Researcher: An isoleucine wedged between a lysine and an arginine marks this site on HigA, an HTH-type transcriptional regulator and antitoxin from Bacteroidota.

The target sequence is: MSDNQKWYLLINGAEYDQAAKRYEEVKRAPKGTLEHREKLLLAHLISYYENKTISLPELDPIELIKIRMDEMGMKPADLAKLYGNKGNISKVLNYHRSLSIDMIRLFSEKLRIPAELLIKDYPLKSETE

The starting minibinder, 63 residues long, is: GVFLNKKGRLIAEDNATIEEIEDLLLYAKALHKRLKAEGDPNAEQVKESIKEGEELLEEKKAQ

Backbone model:
Amino acid sequence: MSDNQKWYLLINGAEYDQAAKRYEEVKRAPKGTLEHREKLLLAHLISYYENKTISLPELDPIELIKIRMDEMGMKPADLAKLYGNKGNISKVLNYHRSLSIDMIRLFSEKLRIPAELLIKDYPLKSETE
Amino acid sequence: GVFLNKKGRLIAEDNATIEEIEDLLLYAKALHKRLKAEGDPNAEQVKESIKEGEELLEEKKAQ
Repeated sequence: MSDNQKWYLLINGAEYDQAAKRYEEVKRAPKGTLEHREKLLLAHLISYYENKTISLPELDPIELIKIRMDEMGMKPADLAKLYGNKGNISKVLNYHRSLSIDMIRLFSEKLRIPAELLIKDYPLKSETE
Repeated sequence: GVFLNKKGRLIAEDNATIEEIEDLLLYAKALHKRLKAEGDPNAEQVKESIKEGEELLEEKKAQ
């Protein structure tokens, strides 16, 4: 049987570039083909290399809450109605107050956000007088 | 499962669940919004990953 391209862990940019190029060639391969299995392997090799060399910013809980609000057509007033404190919701969404544990429970349930993403610490803005 | 690597590339195993894909899409959409606002060129990779995740979600729901 002829020897095809064999993939190993990527240790430099040239190997990474070669793997990324091949991934683009096979990424639409149908399930059940050898090219699909190659795509899956390449995705993991490329991901391992990329995780060592670059770091994206960490998101705060408010960013996730706002995405879900947009998707569900919810406005701050809708959340305030559920929580029962309109002023507090506005301050939280504008980074003037942190999420309370009661808010985390409500938002995790109503906005379907994993609670562990809502407990992350994040900086607040200074209050305006 | 399914996850987003540090460059924003979607990695999905064949056993990824609908819930896992939905959670990933939440994070990816928030990340894309942040990267786009910052002018980060990785925003394009995250946008493509969102499209791939949405297609995968539709496939899973159709089964």

Modeller: Every structure and every verdict on binding here is computed, not measured. Each trial is compared with the parent sequence, meaning the best design so far.

Researcher: What does R34Y+E48Q do?

Modeller: Binder Arg34, in the first helix, forms a salt bridge with target Glu63, touches Leu59 and hydrogen-bonds to the Glu58 backbone. Binder Glu48, in the second helix, pairs with target Lys27. The result is a predicted loss. No reliable pose emerges, and removing either charge could contribute.

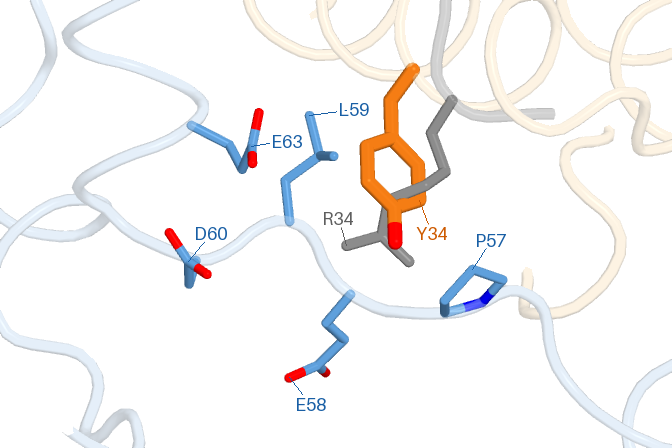
R34Y beside target Glu58, Leu59 and Glu63, with the old side chain gray, the new one orange and target residues blue. The close-ups each come from a single predicted structure, whose polar contacts are dashed; a bond that most other predictions lack is treated as absent in the text.

Researcher: And E19D+A30M, both in the first helix?

Modeller: Binder Glu19 grazes target Arg112, while binder Ala30 rests against target Glu63. The pair is predicted to impair binding greatly. The binder cannot be placed with confidence; methionine may crowd a spot where the helix lies close to the target.

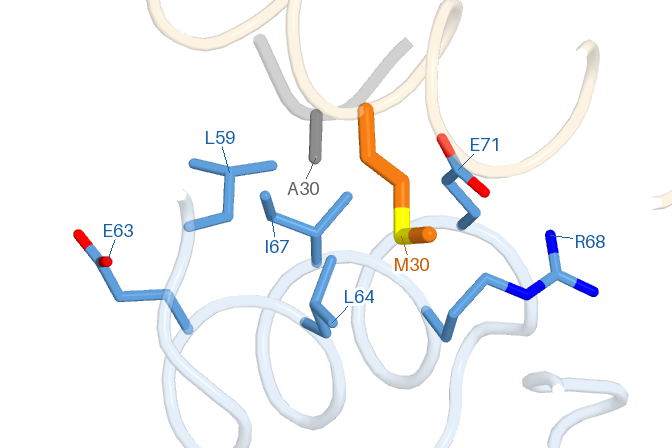
A30M near target Glu63, Leu64 and Ile67.

Researcher: What about I11F+A30M?

Modeller: Binder Ile11, in the second strand, touches target Ala43 and His44, and binder Ala30 meets target Glu63. This is also a large predicted loss, with no dependable pose. Suspicion falls on the shared methionine, though neither trial isolates it.

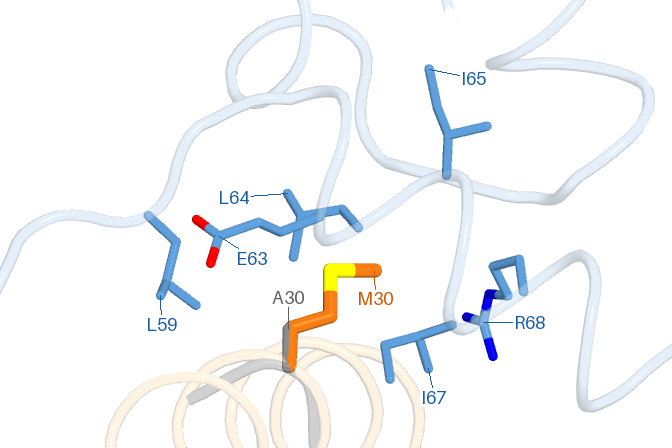
A30M laid onto the earlier design's pose, near target Leu59, Glu63 and Ile67.

Researcher: How does R9Y+D14A fare?

Modeller: Binder Arg9, in the second strand, pairs with target Glu50 and touches Ile46. The binder's loop residue Asp14 skims target Lys31, His36 and Leu40. Predicted binding is about level, so the parent sequence stays. In a shifted pose, the tyrosine meets target Glu24 and the alanine Leu40. Binder Phe3 gains packing around target Ser47, perhaps offsetting the lost polar contacts.

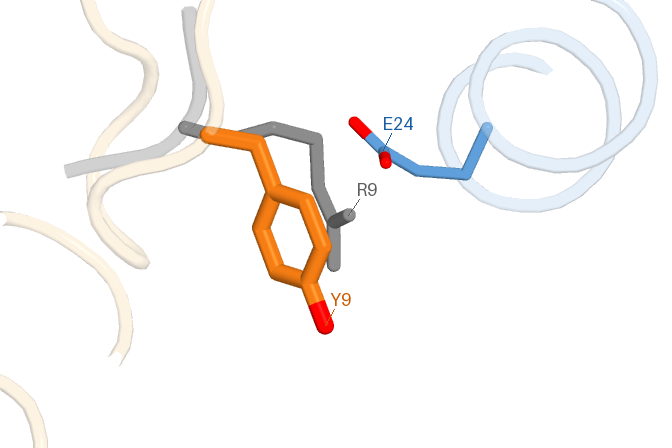
R9Y near target Glu24, with the old binder laid onto the new pose.

Researcher: And K7N+R9I?

Modeller: Binder Lys7, in a loop, hydrogen-bonds to target Tyr16 and touches Glu50 and Ile54; binder Arg9 meets target Ile46 and Glu50. The prediction hardly moves. The asparagine has no stable contact, the isoleucine reaches target Glu24, and binder Asn5 switches to target Tyr16. The arginine's salt bridge appears dispensable.

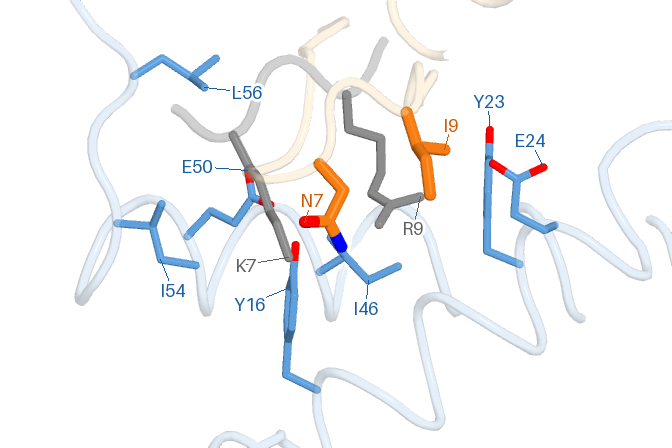
R9I and K7N near target Tyr16, Glu24, Ile46 and Glu50.

Researcher: What happens with I11S+L26D?

Modeller: Binder Ile11 lies against target Ala43 and His44. Binder Leu26, in the first helix, nestles among target Leu64, Ile67, Arg68 and Ile113. A large predicted loss follows, without a trustworthy pose. Burying a carboxylate among mostly nonpolar groups is probably costly, although the serine may also give up packing.

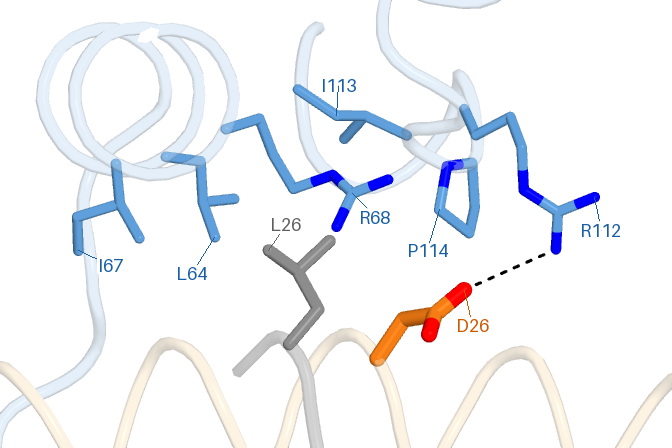
L26D among target Leu64, Ile67, Arg68 and Ile113.

Researcher: How about E22D+N42M?

Modeller: Binder Glu22, in the first helix, pairs with target Arg112, and binder Asn42, in the second, touches target Leu56. This is predicted to improve binding, and both mutations are carried forward. The pose shifts, with the shorter aspartate bridging target Arg68 and Arg112 and the methionine giving target Leu56 a nonpolar partner. Either could help, as could rearranged contacts along the binder's first strand.

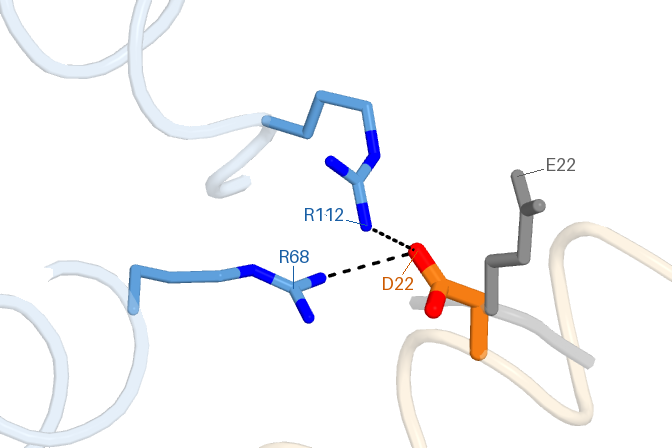
E22D beside target Arg68 and Arg112.

Researcher: What does K7Y+E13D do to that parent sequence?

Modeller: Binder Lys7 now pairs with target Asp17, while the binder's loop residue Glu13 only brushes target Ala43 and His44. The outcome is a predicted gain, so both mutations stay. Neither new side chain holds a steady contact, and binder Lys6 replaces binder Leu4 against target Leu56. The contacts do not explain the gain.

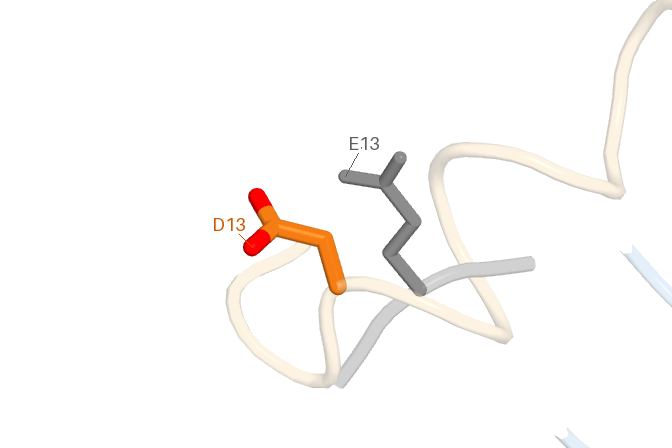
E13D with the old binder laid onto the new pose and no target residue close enough to draw.

Researcher: And V2I+N5M, in the first strand?

Modeller: Binder Val2 grazes target Glu50 and Ile54; binder Asn5 meets target Glu50 through packing and a backbone hydrogen bond. Predicted binding is essentially unchanged, and neither mutation is kept. The isoleucine skims target Leu56, while the methionine spreads over Glu50, Ile54 and Leu56. Extra packing here seems to add little.

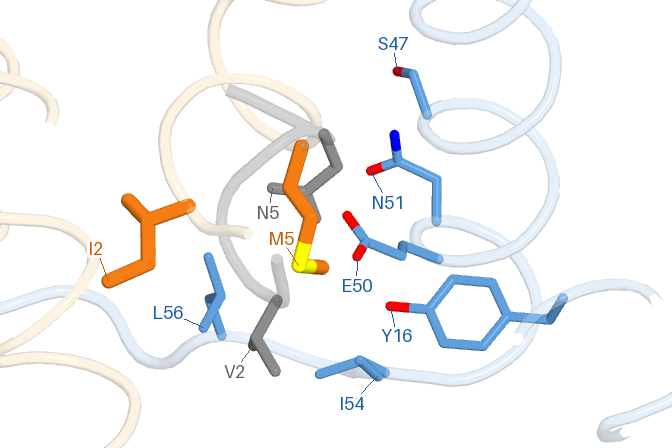
N5M and V2I near target Glu50, Asn51, Ile54 and Leu56.

Researcher: What comes of L4I+L26Y?

Modeller: Binder Leu4, in the first strand, touches target Tyr23 and Ile46, with a backbone hydrogen bond to Ser47. Binder Leu26 occupies the target patch around Leu64 and Ile113. The predicted loss is large. The isoleucine moves to target Leu56. The tyrosine hydrogen-bonds to the target Leu64 backbone but loses Ile67, and binder Asp22 loses target Arg68. As with aspartate, a polar group may fit this patch poorly.

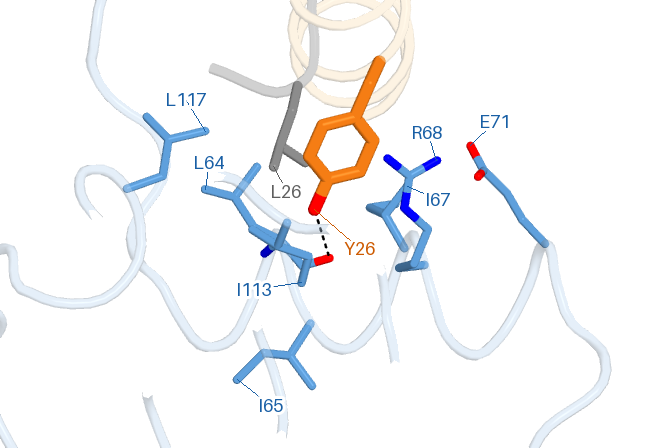
L26Y among target Leu64, Ile67, Arg68 and Ile113.

Researcher: How does R34Y+E52F compare?

Modeller: Binder Arg34 touches target Leu59 and pairs with Glu63. Binder Glu52, in the second helix, sits near the like charge of target Glu24. The combination is predicted to impair binding severely. The tyrosine meets target Pro57, and the phenylalanine scarcely reaches Tyr23. Although binder Lys33 takes over target Glu63, both trials containing R34Y suggest that the arginine matters, without isolating it.

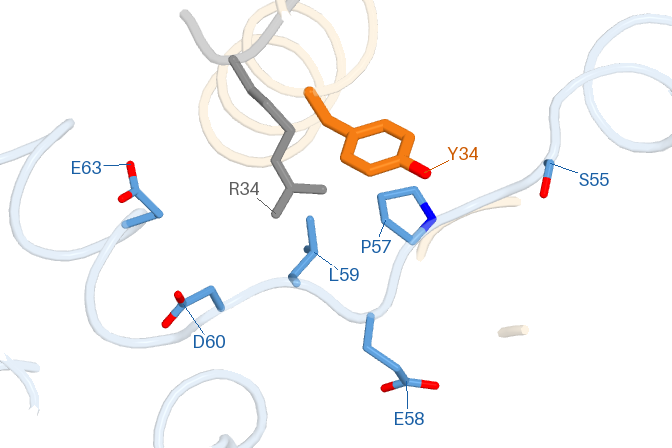
R34Y near target Pro57, Leu59 and Glu63.

Researcher: And I11Q+A30M?

Modeller: Here binder Ile11 brushes target Tyr23, and binder Ala30 fits against target Leu59 and Ile67. This brings a large predicted loss. The glutamine touches target Tyr23 and Ile46, and the methionine adds Glu63 and Leu64. However, the pose shifts and binder Tyr27 loses its hydrogen bond to the target Pro57 backbone, so the added bulk may unseat the helix.

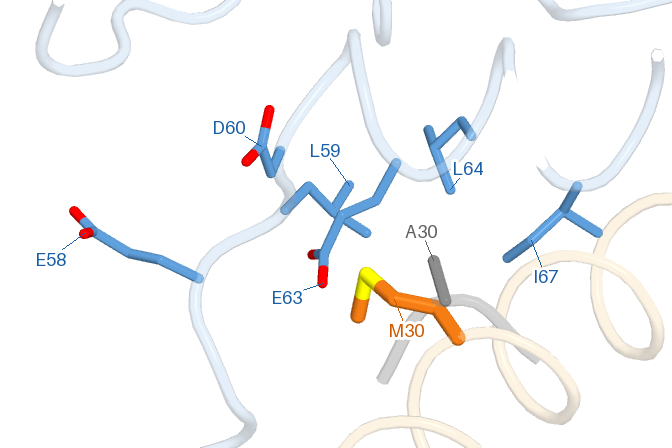
A30M among target Leu59, Glu63, Leu64 and Ile67.

Researcher: What about F3W+K6N?

Modeller: Binder Phe3, in the first strand, has no persistent contact in this parent sequence; the binder's loop residue Lys6 touches target Leu56. The predicted effect is neutral, and the parent sequence stands. Neither replacement engages the target steadily, suggesting that the lysine's packing contributes little.

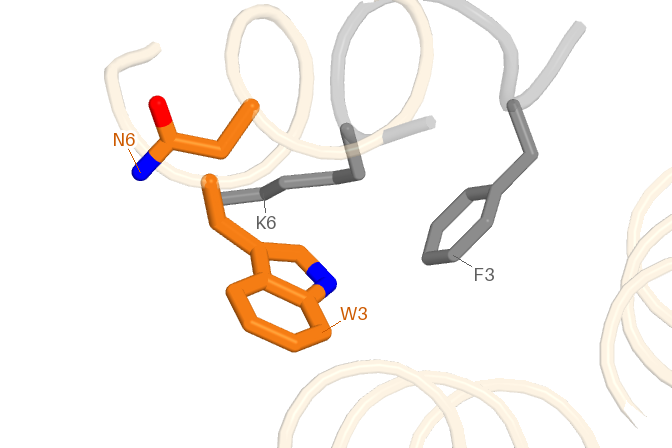
F3W and K6N with the old binder laid onto the new pose and no target residue close enough to draw.

Researcher: What follows from F3N+A30W?

Modeller: Binder Phe3 lacks a steady partner, and binder Ala30 lies against target Leu59 and Ile67. It is a predicted loss. The asparagine hydrogen-bonds to target Ser47, and the tryptophan packs broadly and hydrogen-bonds to Glu63. Again the pose shifts and binder Tyr27 loses its bond to target Pro57. Crowding is plausible, but the methionine variants fare worse, so size alone does not set the penalty.

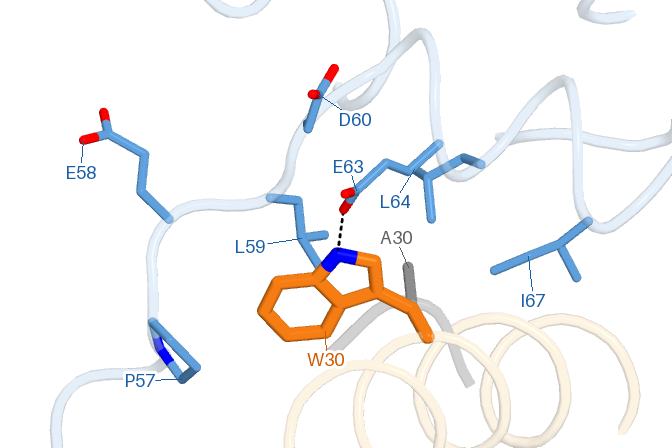
A30W near target Pro57, Leu59, Glu63 and Ile67.

Researcher: And D23W+L31W, in the first helix?

Modeller: Binder Asp23 touches target Pro114, and binder Leu31 touches target Pro57. Together the mutations are predicted to impair binding. Both proline contacts persist, and binder Trp31 also reaches target Leu56, which binder Lys6 leaves. The rings may disturb neighbouring packing, but the contacts give no clear cause.

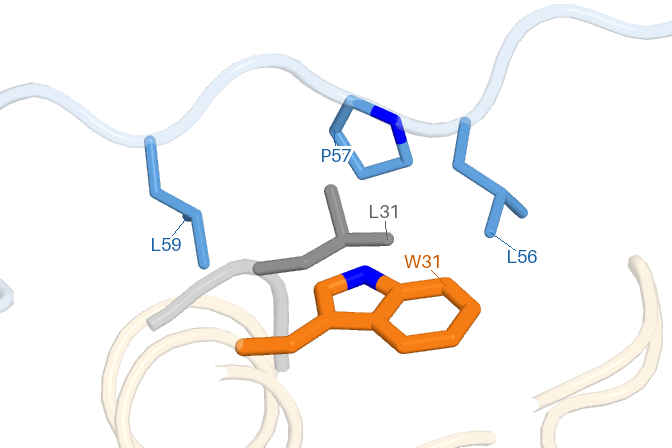
L31W beside target Leu56, Pro57 and Leu59.

Researcher: How does L4K+K33R turn out?

Modeller: Binder Leu4 contacts target Tyr23, Ile46 and Ser47. Binder Lys33, in the first helix, lies on target Ile67 and pairs with Asp70. Predicted binding stays much the same, so neither mutation is retained. The arginine preserves both interactions, as suits another long, positive side chain. The new lysine has no stable contact, so the leucine seems replaceable.

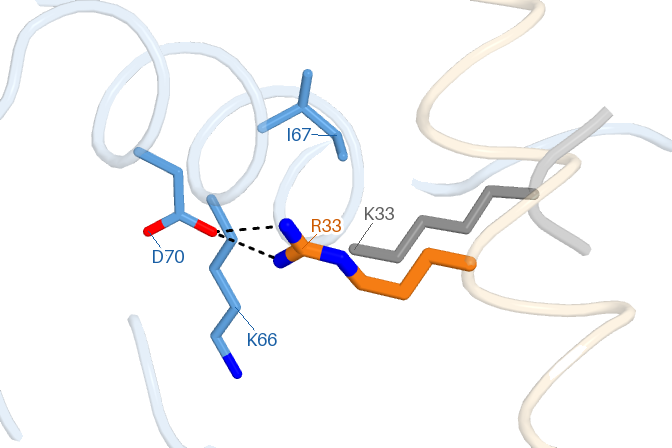
K33R beside target Lys66, Ile67 and Asp70.

Researcher: What does A12V+A16P do?

Modeller: Binder Ala12, in the second strand, touches target His44; binder Ala16, in a loop, has no lasting contact. This gives a predicted gain, and both are kept. The valine makes a backbone hydrogen bond to target Tyr23, and binder Phe3 settles on target Ile46 and Ser47. The proline has no steady partner. Valine favors strands and proline restricts loops, so either may help by shaping the binder.

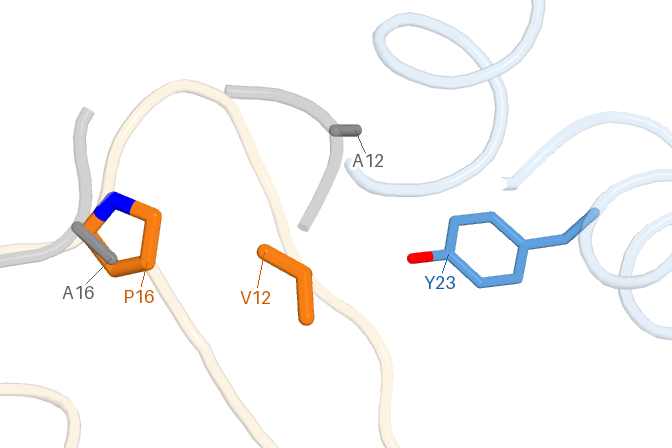
A12V and A16P with target Tyr23, the old binder laid onto the new pose.

Researcher: Which design ranks highest overall?

Modeller: The one carrying K7Y+A12V+E13D+A16P+E22D+N42M, a large predicted gain over the start with a confidently modelled interface.

Its sequence is: GVFLNKYGRLIVDDNPTIEEIDDLLLYAKALHKRLKAEGDPMAEQVKESIKEGEELLEEKKAQ

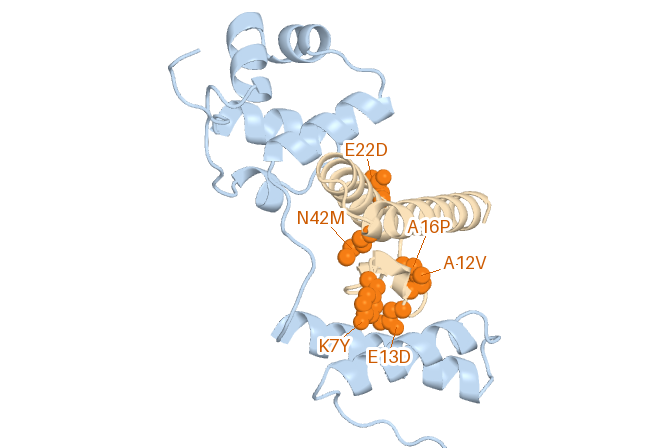
The whole final complex, with the target pale blue, the binder pale orange and side chains that differ from the start as orange spheres.

Researcher: So what does this target want from a binder?

Modeller: The predictions favor a closely fitted first helix. Binder Leu26 supplies an aliphatic side chain for target Leu64, Ile67 and Ile113, binder Ala30 stays small, and binder Tyr27 and Leu31 cover the target loop from Leu56 to Leu59. Complementary charges surround this core: binder Asp22 with target Arg68 and Arg112, binder Lys29 with target Glu71, and binder Arg34 with target Glu63.

Beyond that helix, the favored design sets nonpolar binder Met42 on target Leu56. Binder Tyr7, Asp13 and the Val12 backbone hydrogen-bond to target Asp17, His44 and Tyr23, respectively. The binder's first strand and adjoining loop tolerate varied side chains.

Because the mutations come in pairs, individual roles remain inferences. With that limit, the predictions favor avoiding charged or polar aromatic residues at binder position 26, bulk at 30, tyrosine at 34, and tryptophans together at 23 and 31, even where a larger side chain touches more of the target.